A minibinder against the nitrite reductase small subunit NirD

The starting design is a helical minibinder of 85 residues, modelled against NirD from an unclassified Neptuniibacter.

Target: MTTIDSNAEWIDLCSKNDLIPHSGVAAMHEGQQIALFYIPEYENEIFAVGNNDPFSGSNVLSRGLIGDLQGEPMVASPLYKQHFSLSSGACIEEPDVSVPVWPARFVDDQVQIML

Starting binder: GTIIYEIEYLNLLKKFEKMMKKKIKAYKLYYELKEKGLITKELKKEEKKIYKKYLKDIDITLEEEIKYWESNIKLFKKYLKENEQ

Predicted complex (target, then binder):
Amino acid sequence: MTTIDSNAEWIDLCSKNDLIPHSGVAAMHEGQQIALFYIPEYENEIFAVGNNDPFSGSNVLSRGLIGDLQGEPMVASPLYKQHFSLSSGACIEEPDVSVPVWPARFVDDQVQIML
Amino acid sequence: GTIIYEIEYLNLLKKFEKMMKKKIKAYKLYYELKEKGLITKELKKEEKKIYKKYLKDIDITLEEEIKYWESNIKLFKKYLKENEQ
């Protein structure tokens, strides 16, 4: 679909103080459950992906274990341990499976996400 | 005052550290099961039951999350032990 469907804009999602380095938190925005990961070692530092694990159907990805594969940030789902890129959303174990990803950034101690 | 506040903050950090240690151990045990080919449909069903008991809501306490990871550790150790020779 190539319509002008988005007034895609940065929204304030939460405070930087709500985040824990090297860990995930879950946030809710207009029915969308978002997993936020704060990893200060990466240039972008913060990553936003869908919280739903497509293999279990459960909203758990924020509780996953963060890892790095050759410079790419990853999360392993807490239930069945499939790995999802925090940059692309692609699953390593099943390349045709992915989770949504959104741009995220810090502005004035706010976490912003582009939906 | 300030001293009391810092003690409460340090106790929270210790609890978070405990949660992370349990989480890492649960992942290591799961990967051992996977390497041995022991990830069964029954184990997956039991994992989901533990999730539904402890991790179903977005807002859980660190203590509840610790119990979740401890329950996973017990489950994974059970399957490893039952399949040892």

All structures and binding outcomes here are computed, not measured. The binder's second helix lies along target Arg63 to Leu65 and Ala76 to His83. Its third helix meets target Ser58, Val60 and Leu79 to Lys81, while the following loop and fourth helix surround target Arg63 and reach Pro78. Each candidate is made from, and compared with, the best design so far, called the reference.

1. Is the binder predicted to hold the target more tightly with glutamate 6 to serine, tyrosine 9 to arginine, leucine 55 to methionine and isoleucine 58 to valine? Yes, far more tightly. Binder Leu55 rests only on target Arg63, whereas the flexible methionine also reaches Val60 and Pro78. Binder Val58 keeps the backbone hydrogen bond to target Arg63 but gives up packing on Ala26 and Gln33. Positions 6 and 9 make no lasting contact before or after. Methionine's wider reach may help, though no substitution is isolated. All four enter the reference.

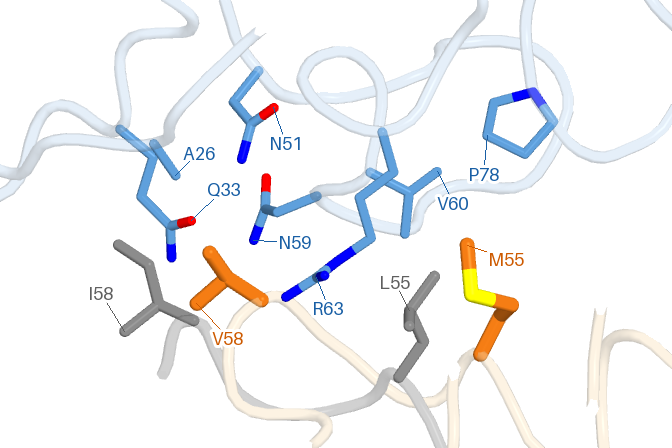
Leucine 55 to methionine and isoleucine 58 to valine near target Val60, Arg63 and Pro78, with old side chains gray, new ones orange and target residues blue. In every panel, a dashed line is a polar contact in that particular model; the description keeps to bonds found in a majority of the models.

2. Does methionine 55 to glutamate make the binder stick better in the model? No, predicted binding is much worse. The binder's loop loses this residue's packing on target Val60, Arg63 and Pro78, and glutamate finds no stable partner, even with an arginine nearby. The patch probably suits a nonpolar side chain better than a charge. Met55 stays.

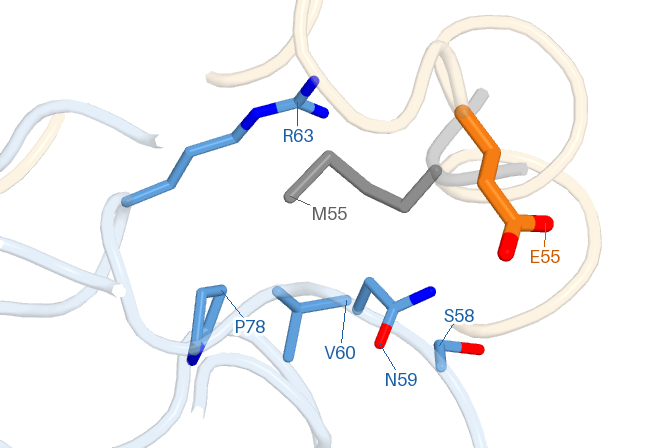
Methionine 55 to glutamate beside target Val60, Arg63 and Pro78.

3. Is predicted binding worse or better with tyrosine 27 to arginine? Far worse, and the candidate cannot be placed reliably on the target. Tyr27, on the binder's second helix, packs against target Gly64, Leu65, Ala76 and Lys81 and hydrogen bonds to the backbone of Leu65, Ala76 and Ser77. Arginine can donate hydrogen bonds too, but presumably cannot replace a rigid ring that fills the site while positioning a hydroxyl. Tyr27 stays.

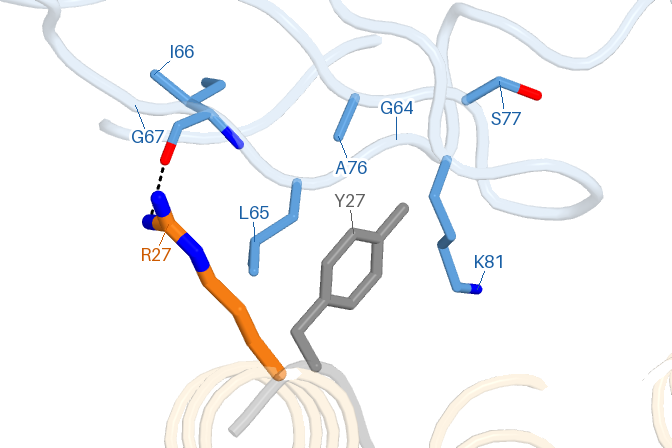
Tyrosine 27 to arginine among target Leu65, Ala76, Ser77 and Lys81.

4. Going by the predictions, would I regret ordering tyrosine 51 to leucine? No, computed binding improves. Tyr51, on the binder's third helix, hydrogen bonds to target Ser56 and packs on Ser56, Ser58, Val60 and Leu79. Leucine keeps only the Leu79 contact, but binder Glu47 and Lys48 now also meet Leu79, and binder Tyr30 meets target Tyr80. The smaller side chain may let its neighbors settle against this target loop. Leu51 joins the reference.

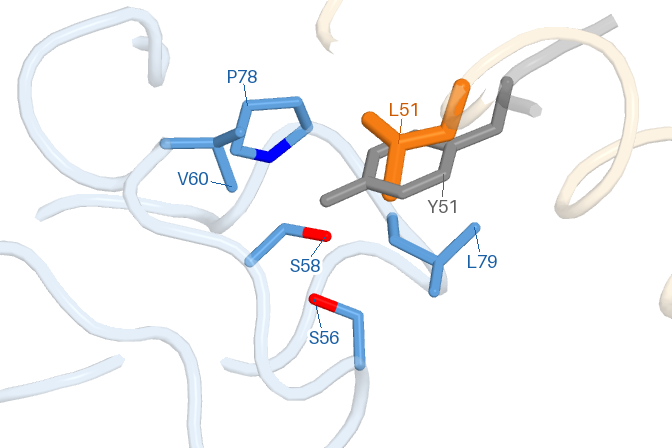
Tyrosine 51 to leucine near target Ser56, Val60 and Leu79.

5. Which way does predicted binding move with threonine 2 to serine, glutamate 8 to alanine and glutamate 47 to arginine? Sharply downward, with no dependable placement. Binder Thr2 and Glu8 have no persistent target contact in the reference. Glu47, on the third helix, packs on target Leu79 and Tyr80, hydrogen bonds to the Tyr80 backbone and forms a salt bridge with Lys81. Reversing its charge beside that lysine is the likeliest cause, though it is not tested alone. The reference stands.

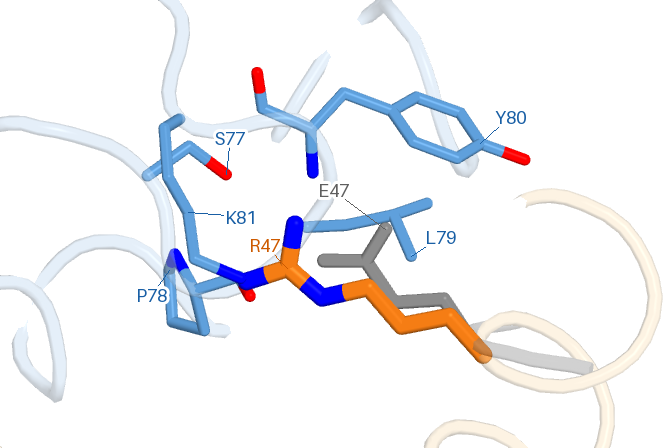
Glutamate 47 to arginine, laid onto the earlier pose, near target Leu79, Tyr80 and Lys81.

6. Is the combination of isoleucine 7 to glutamine, tyrosine 27 to lysine and tyrosine 30 to asparagine enhancing, neutral or detrimental for predicted affinity? Strongly detrimental, and no trustworthy complex emerges. Binder Ile7 has no regular contact to lose, but both tyrosines do. Besides the Tyr27 network, the candidate gives up the Tyr30 ring, which lies on target Tyr80 and Lys81 and hydrogen bonds to the Tyr80 backbone. Losing both rings probably undermines the second helix's grip. None is kept.

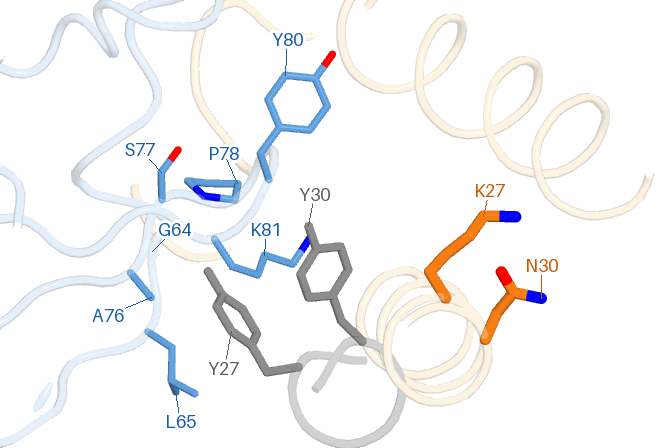
Tyrosine 27 to lysine and tyrosine 30 to asparagine, laid onto the earlier pose, near target Leu65, Tyr80 and Lys81.

7. Does the glutamate 47 to asparagine candidate bind more tightly than the reference in the model? No, predicted binding is far weaker. Asparagine holds none of glutamate's contacts with target Leu79, Tyr80 and Lys81. The binder shifts, and its Tyr68 comes off target Pro78. Since this substitution stands alone, it suggests that the site needs glutamate's charge, its reach or both. Glu47 stays.

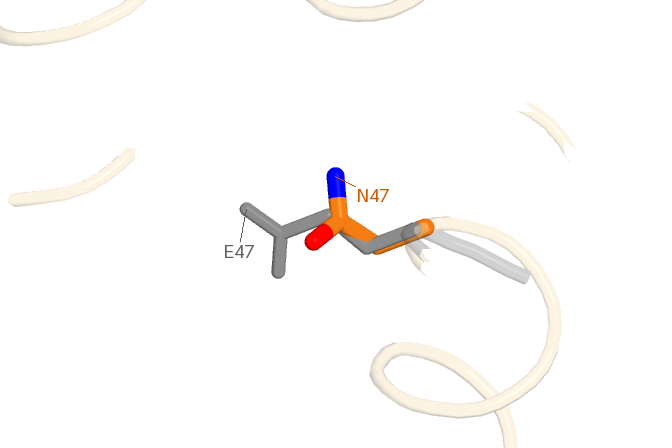
Glutamate 47 to asparagine, with the old binder laid onto the new pose and no target residue close enough to draw.

8. Are isoleucine 3 to alanine, isoleucine 4 to valine, tyrosine 27 to histidine and leucine 51 to alanine expected to help the binder stick? No, predicted binding falls steeply. Binder positions 3 and 4 have no settled contact either way. His27 still packs on target Leu65 and Lys81 but lacks tyrosine's hydrogen bonds, and Ala51 only grazes target Leu79. The binder moves, and its Tyr30 and Lys44 leave target Tyr80. Both shortened interface side chains may contribute. The reference is unchanged.

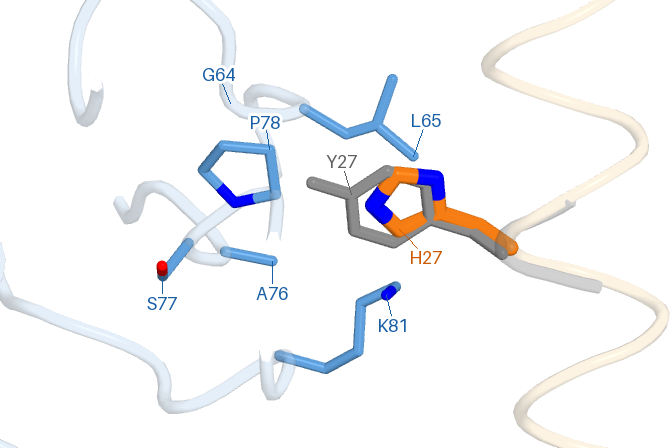
Tyrosine 27 to histidine near target Leu65, Ala76, Ser77 and Lys81.

9. Does modelled binding come out worse or better with isoleucine 7 to arginine, isoleucine 60 to alanine and tryptophan 69 to tyrosine? Better. Arg7, on the binder's first helix, newly hydrogen bonds to target Ser23 and packs on Arg63, despite their like charges. Where binder Ile60 only brushes target Arg63, alanine makes a backbone hydrogen bond to it, perhaps because the loop can approach more closely. Tyr69 touches target Pro78 more lightly than tryptophan does, and binder Lys34 gains a salt bridge with target Glu93. The credit cannot be divided, and all three are carried forward.

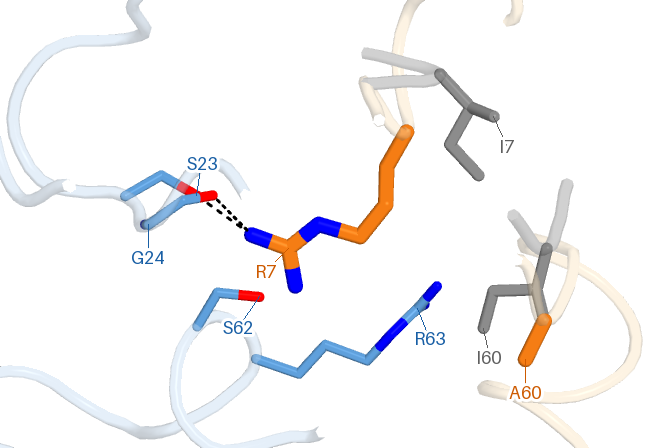
Isoleucine 7 to arginine and isoleucine 60 to alanine near target Ser23 and Arg63.

10. Would I regret ordering tyrosine 5 to histidine, lysine 56 to tyrosine, alanine 60 to proline and glutamate 65 to arginine? Probably, since predicted binding is much worse and the binder's position becomes uncertain. In the reference, binder Tyr5 lies on target Ala26 and Ala27, pairing backbones with Ala26, and binder Lys56 skims target Ser58. Binder Ala60 and Glu65 both hold target Arg63. Proline lacks a backbone NH, and Arg65 replaces a salt bridge with like charges, so either could disrupt that hold. None is kept.

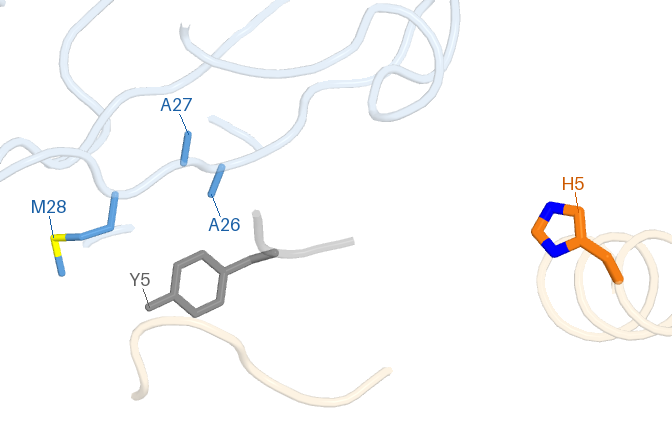
Tyrosine 5 to histidine, laid onto the earlier pose, beside target Ala26, Ala27 and Met28.

11. In which direction do leucine 12 to asparagine and asparagine 72 to leucine take predicted binding? Upward. Binder position 12 makes no consistent contact in either form. On the fourth helix, Leu72 trades a hydrogen bond with target Lys81 for faint contact with Pro78 and Lys81, so the substituted residues do not explain the gain. Elsewhere, binder Arg9, Leu10 and Phe16 pick up target Ser23, Asp18 and Ile20 respectively, while the salt bridge to target Glu93 goes. The first helix may be seating better. Both substitutions enter the reference.

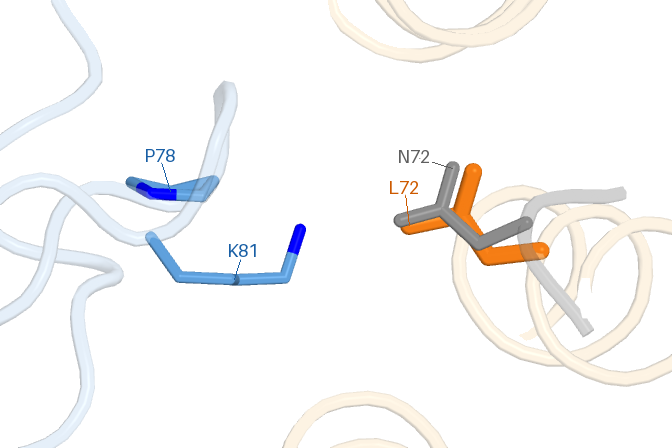
Asparagine 72 to leucine near target Pro78 and Lys81.

12. Are tyrosine 5 to isoleucine, tyrosine 31 to asparagine, glutamate 47 to tyrosine and methionine 55 to tyrosine together enhancing, neutral or detrimental in the model? Heavily detrimental to predicted affinity. Binder Ile5 keeps the backbone pairing with target Ala26 but loses Ala27. Asn31 abandons target Lys81 and His83, and Tyr47 replaces glutamate's network, salt bridge included, with hydrogen bonding to the target Leu79 backbone. Tyr55 still covers target Arg63 and Pro78 and adds Val60. The losses around target Lys81 seem the likeliest explanation. The reference stands.

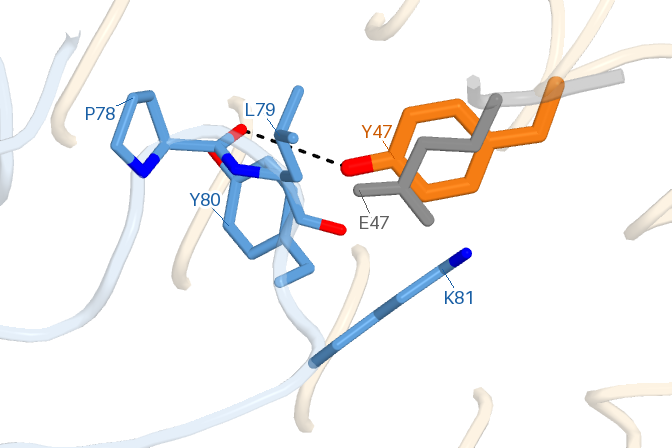
Glutamate 47 to tyrosine beside target Leu79, Tyr80 and Lys81.

13. Is binding predicted to tighten with tyrosine 30 to glutamine, alanine 60 to glutamate and glutamate 65 to threonine? No, it is far weaker, with no convincing docked arrangement. The candidate removes the binder's Tyr30 ring from target Tyr80 and Lys81 and the Glu65 carboxylate from target Arg63. A new acid at binder position 60, whose backbone binds Arg63 in the reference, does not rescue the combination. Individual effects remain unresolved, and none is kept.

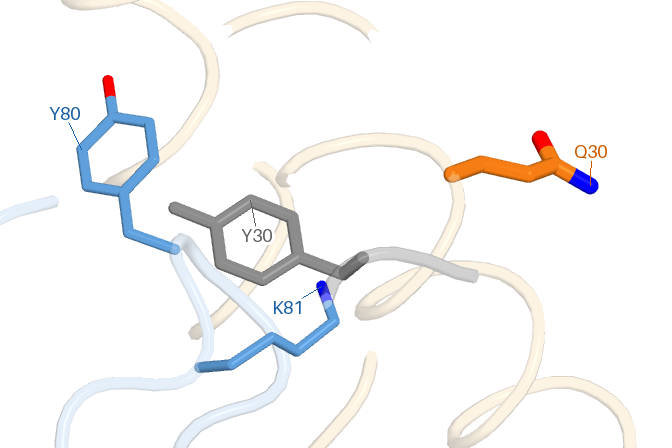
Tyrosine 30 to glutamine, laid onto the earlier pose, near target Tyr80 and Lys81.

14. Do phenylalanine 16 to tyrosine and tyrosine 68 to tryptophan make the modelled binder stick better? No, predicted binding is much worse. Binder Tyr16 stays on target Ile20 and adds a hydrogen bond to Ser23. Trp68, on the fourth helix, still packs on target Pro78 but loses the hydrogen bond to its backbone. Binder Glu47 and Lys48 also lose hydrogen bonds to the backbone of target Tyr80 and Phe55. The bulkier ring may unsettle this region, though the pair is not separated. Neither is kept.

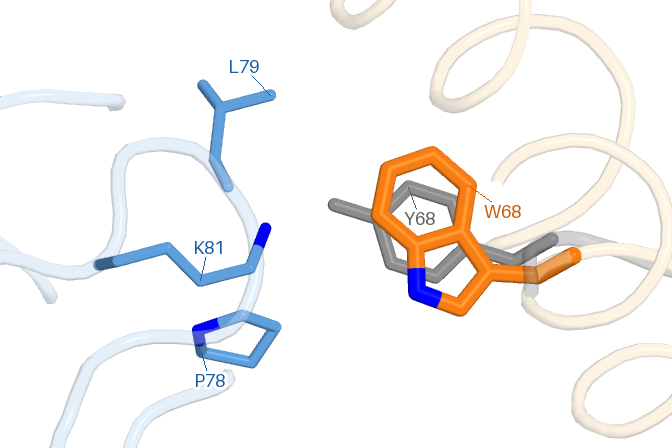
Tyrosine 68 to tryptophan near target Pro78, Leu79 and Lys81.

15. Is computed binding worse or better with tyrosine 5 to leucine, lysine 23 to phenylalanine, tyrosine 27 to aspartate and tyrosine 68 to valine? Far worse, and the model finds no credible pose. Binder Lys23 hydrogen bonds to the backbone of target Arg63 and Gly64, which a phenylalanine side chain cannot do. The binder also loses the rings that lie on target Ala26, Leu65 and Pro78. Any of these losses could contribute, and the reference stays.

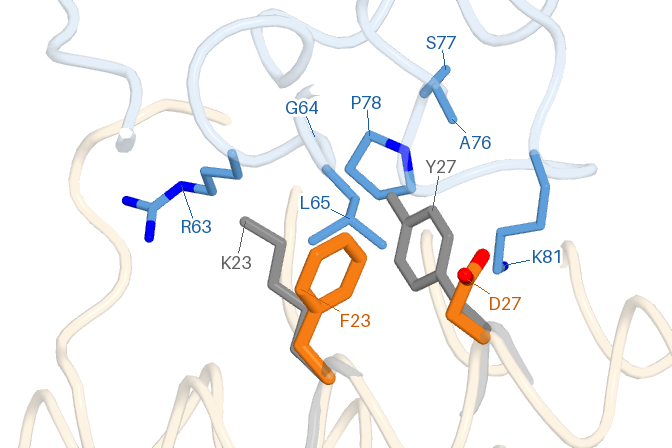
Tyrosine 27 to aspartate and lysine 23 to phenylalanine, laid onto the earlier pose, near target Arg63, Gly64 and Leu65.

16. Would I regret ordering lysine 48 to leucine? Not really, since predicted binding is about the same. On the binder's third helix, leucine drops lysine's hydrogen bond to the target Phe55 backbone, keeps Leu79 and adds packing on Ser56. Binder Glu47 slips off target Leu79. The gains and losses appear to cancel, and Lys48 stays.

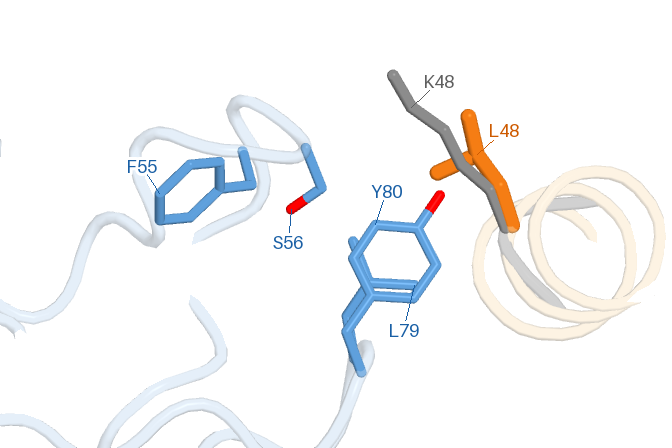
Lysine 48 to leucine near target Phe55, Ser56 and Leu79.

The best design overall is candidate 11, which carries the substitutions of candidates 1, 4 and 9 along with its own. It is predicted to bind far better than the start, with a confidently modelled interface.

Final binder: GTIIYSRERLNNLKKFEKMMKKKIKAYKLYYELKEKGLITKELKKEEKKILKKYMKDVDATLEEEIKYYESLIKLFKKYLKENEQ

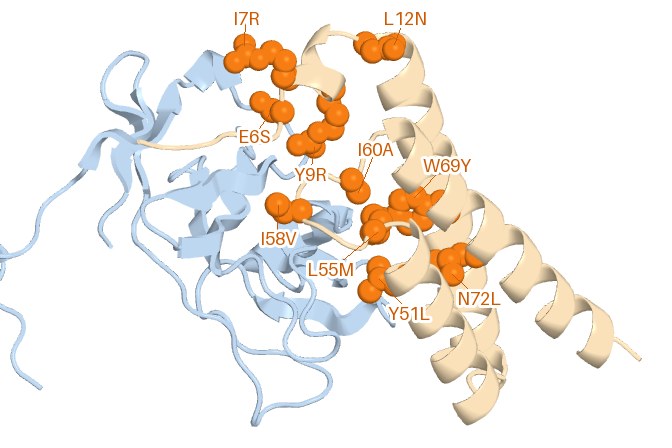
The final complex, with the target pale blue, the binder pale orange and side chains that differ from the start as orange spheres.

What does this target want from a binder? The predictions favor tyrosine at binder position 27, against target Leu65, Ala76 and Ser77, and glutamate at 47, paired with target Lys81. Every candidate that replaces either fares far worse. They also favor nonpolar contacts from the binder: methionine over glutamate at 55, by target Arg63 and Pro78, and leucine over tyrosine at 51, by target Leu79. Position 48 accepts lysine or leucine.

Support for the rest comes only from grouped substitutions and modelled contacts. It favors binder tyrosines at 30, 31 and 68 around target Pro78 to His83, with binder Lys23, Ala60 and Glu65 holding target Arg63. The binder's N-terminal stretch extends the interface by pairing backbones with target Ala26 and Met28, while its first helix meets target Asp18, Ile20 and Ser23. The predictions argue against stripping the binder's interface tyrosines, neutralizing or reversing the acids that face target Lys81 and Arg63, and assuming that a larger side chain will grip better.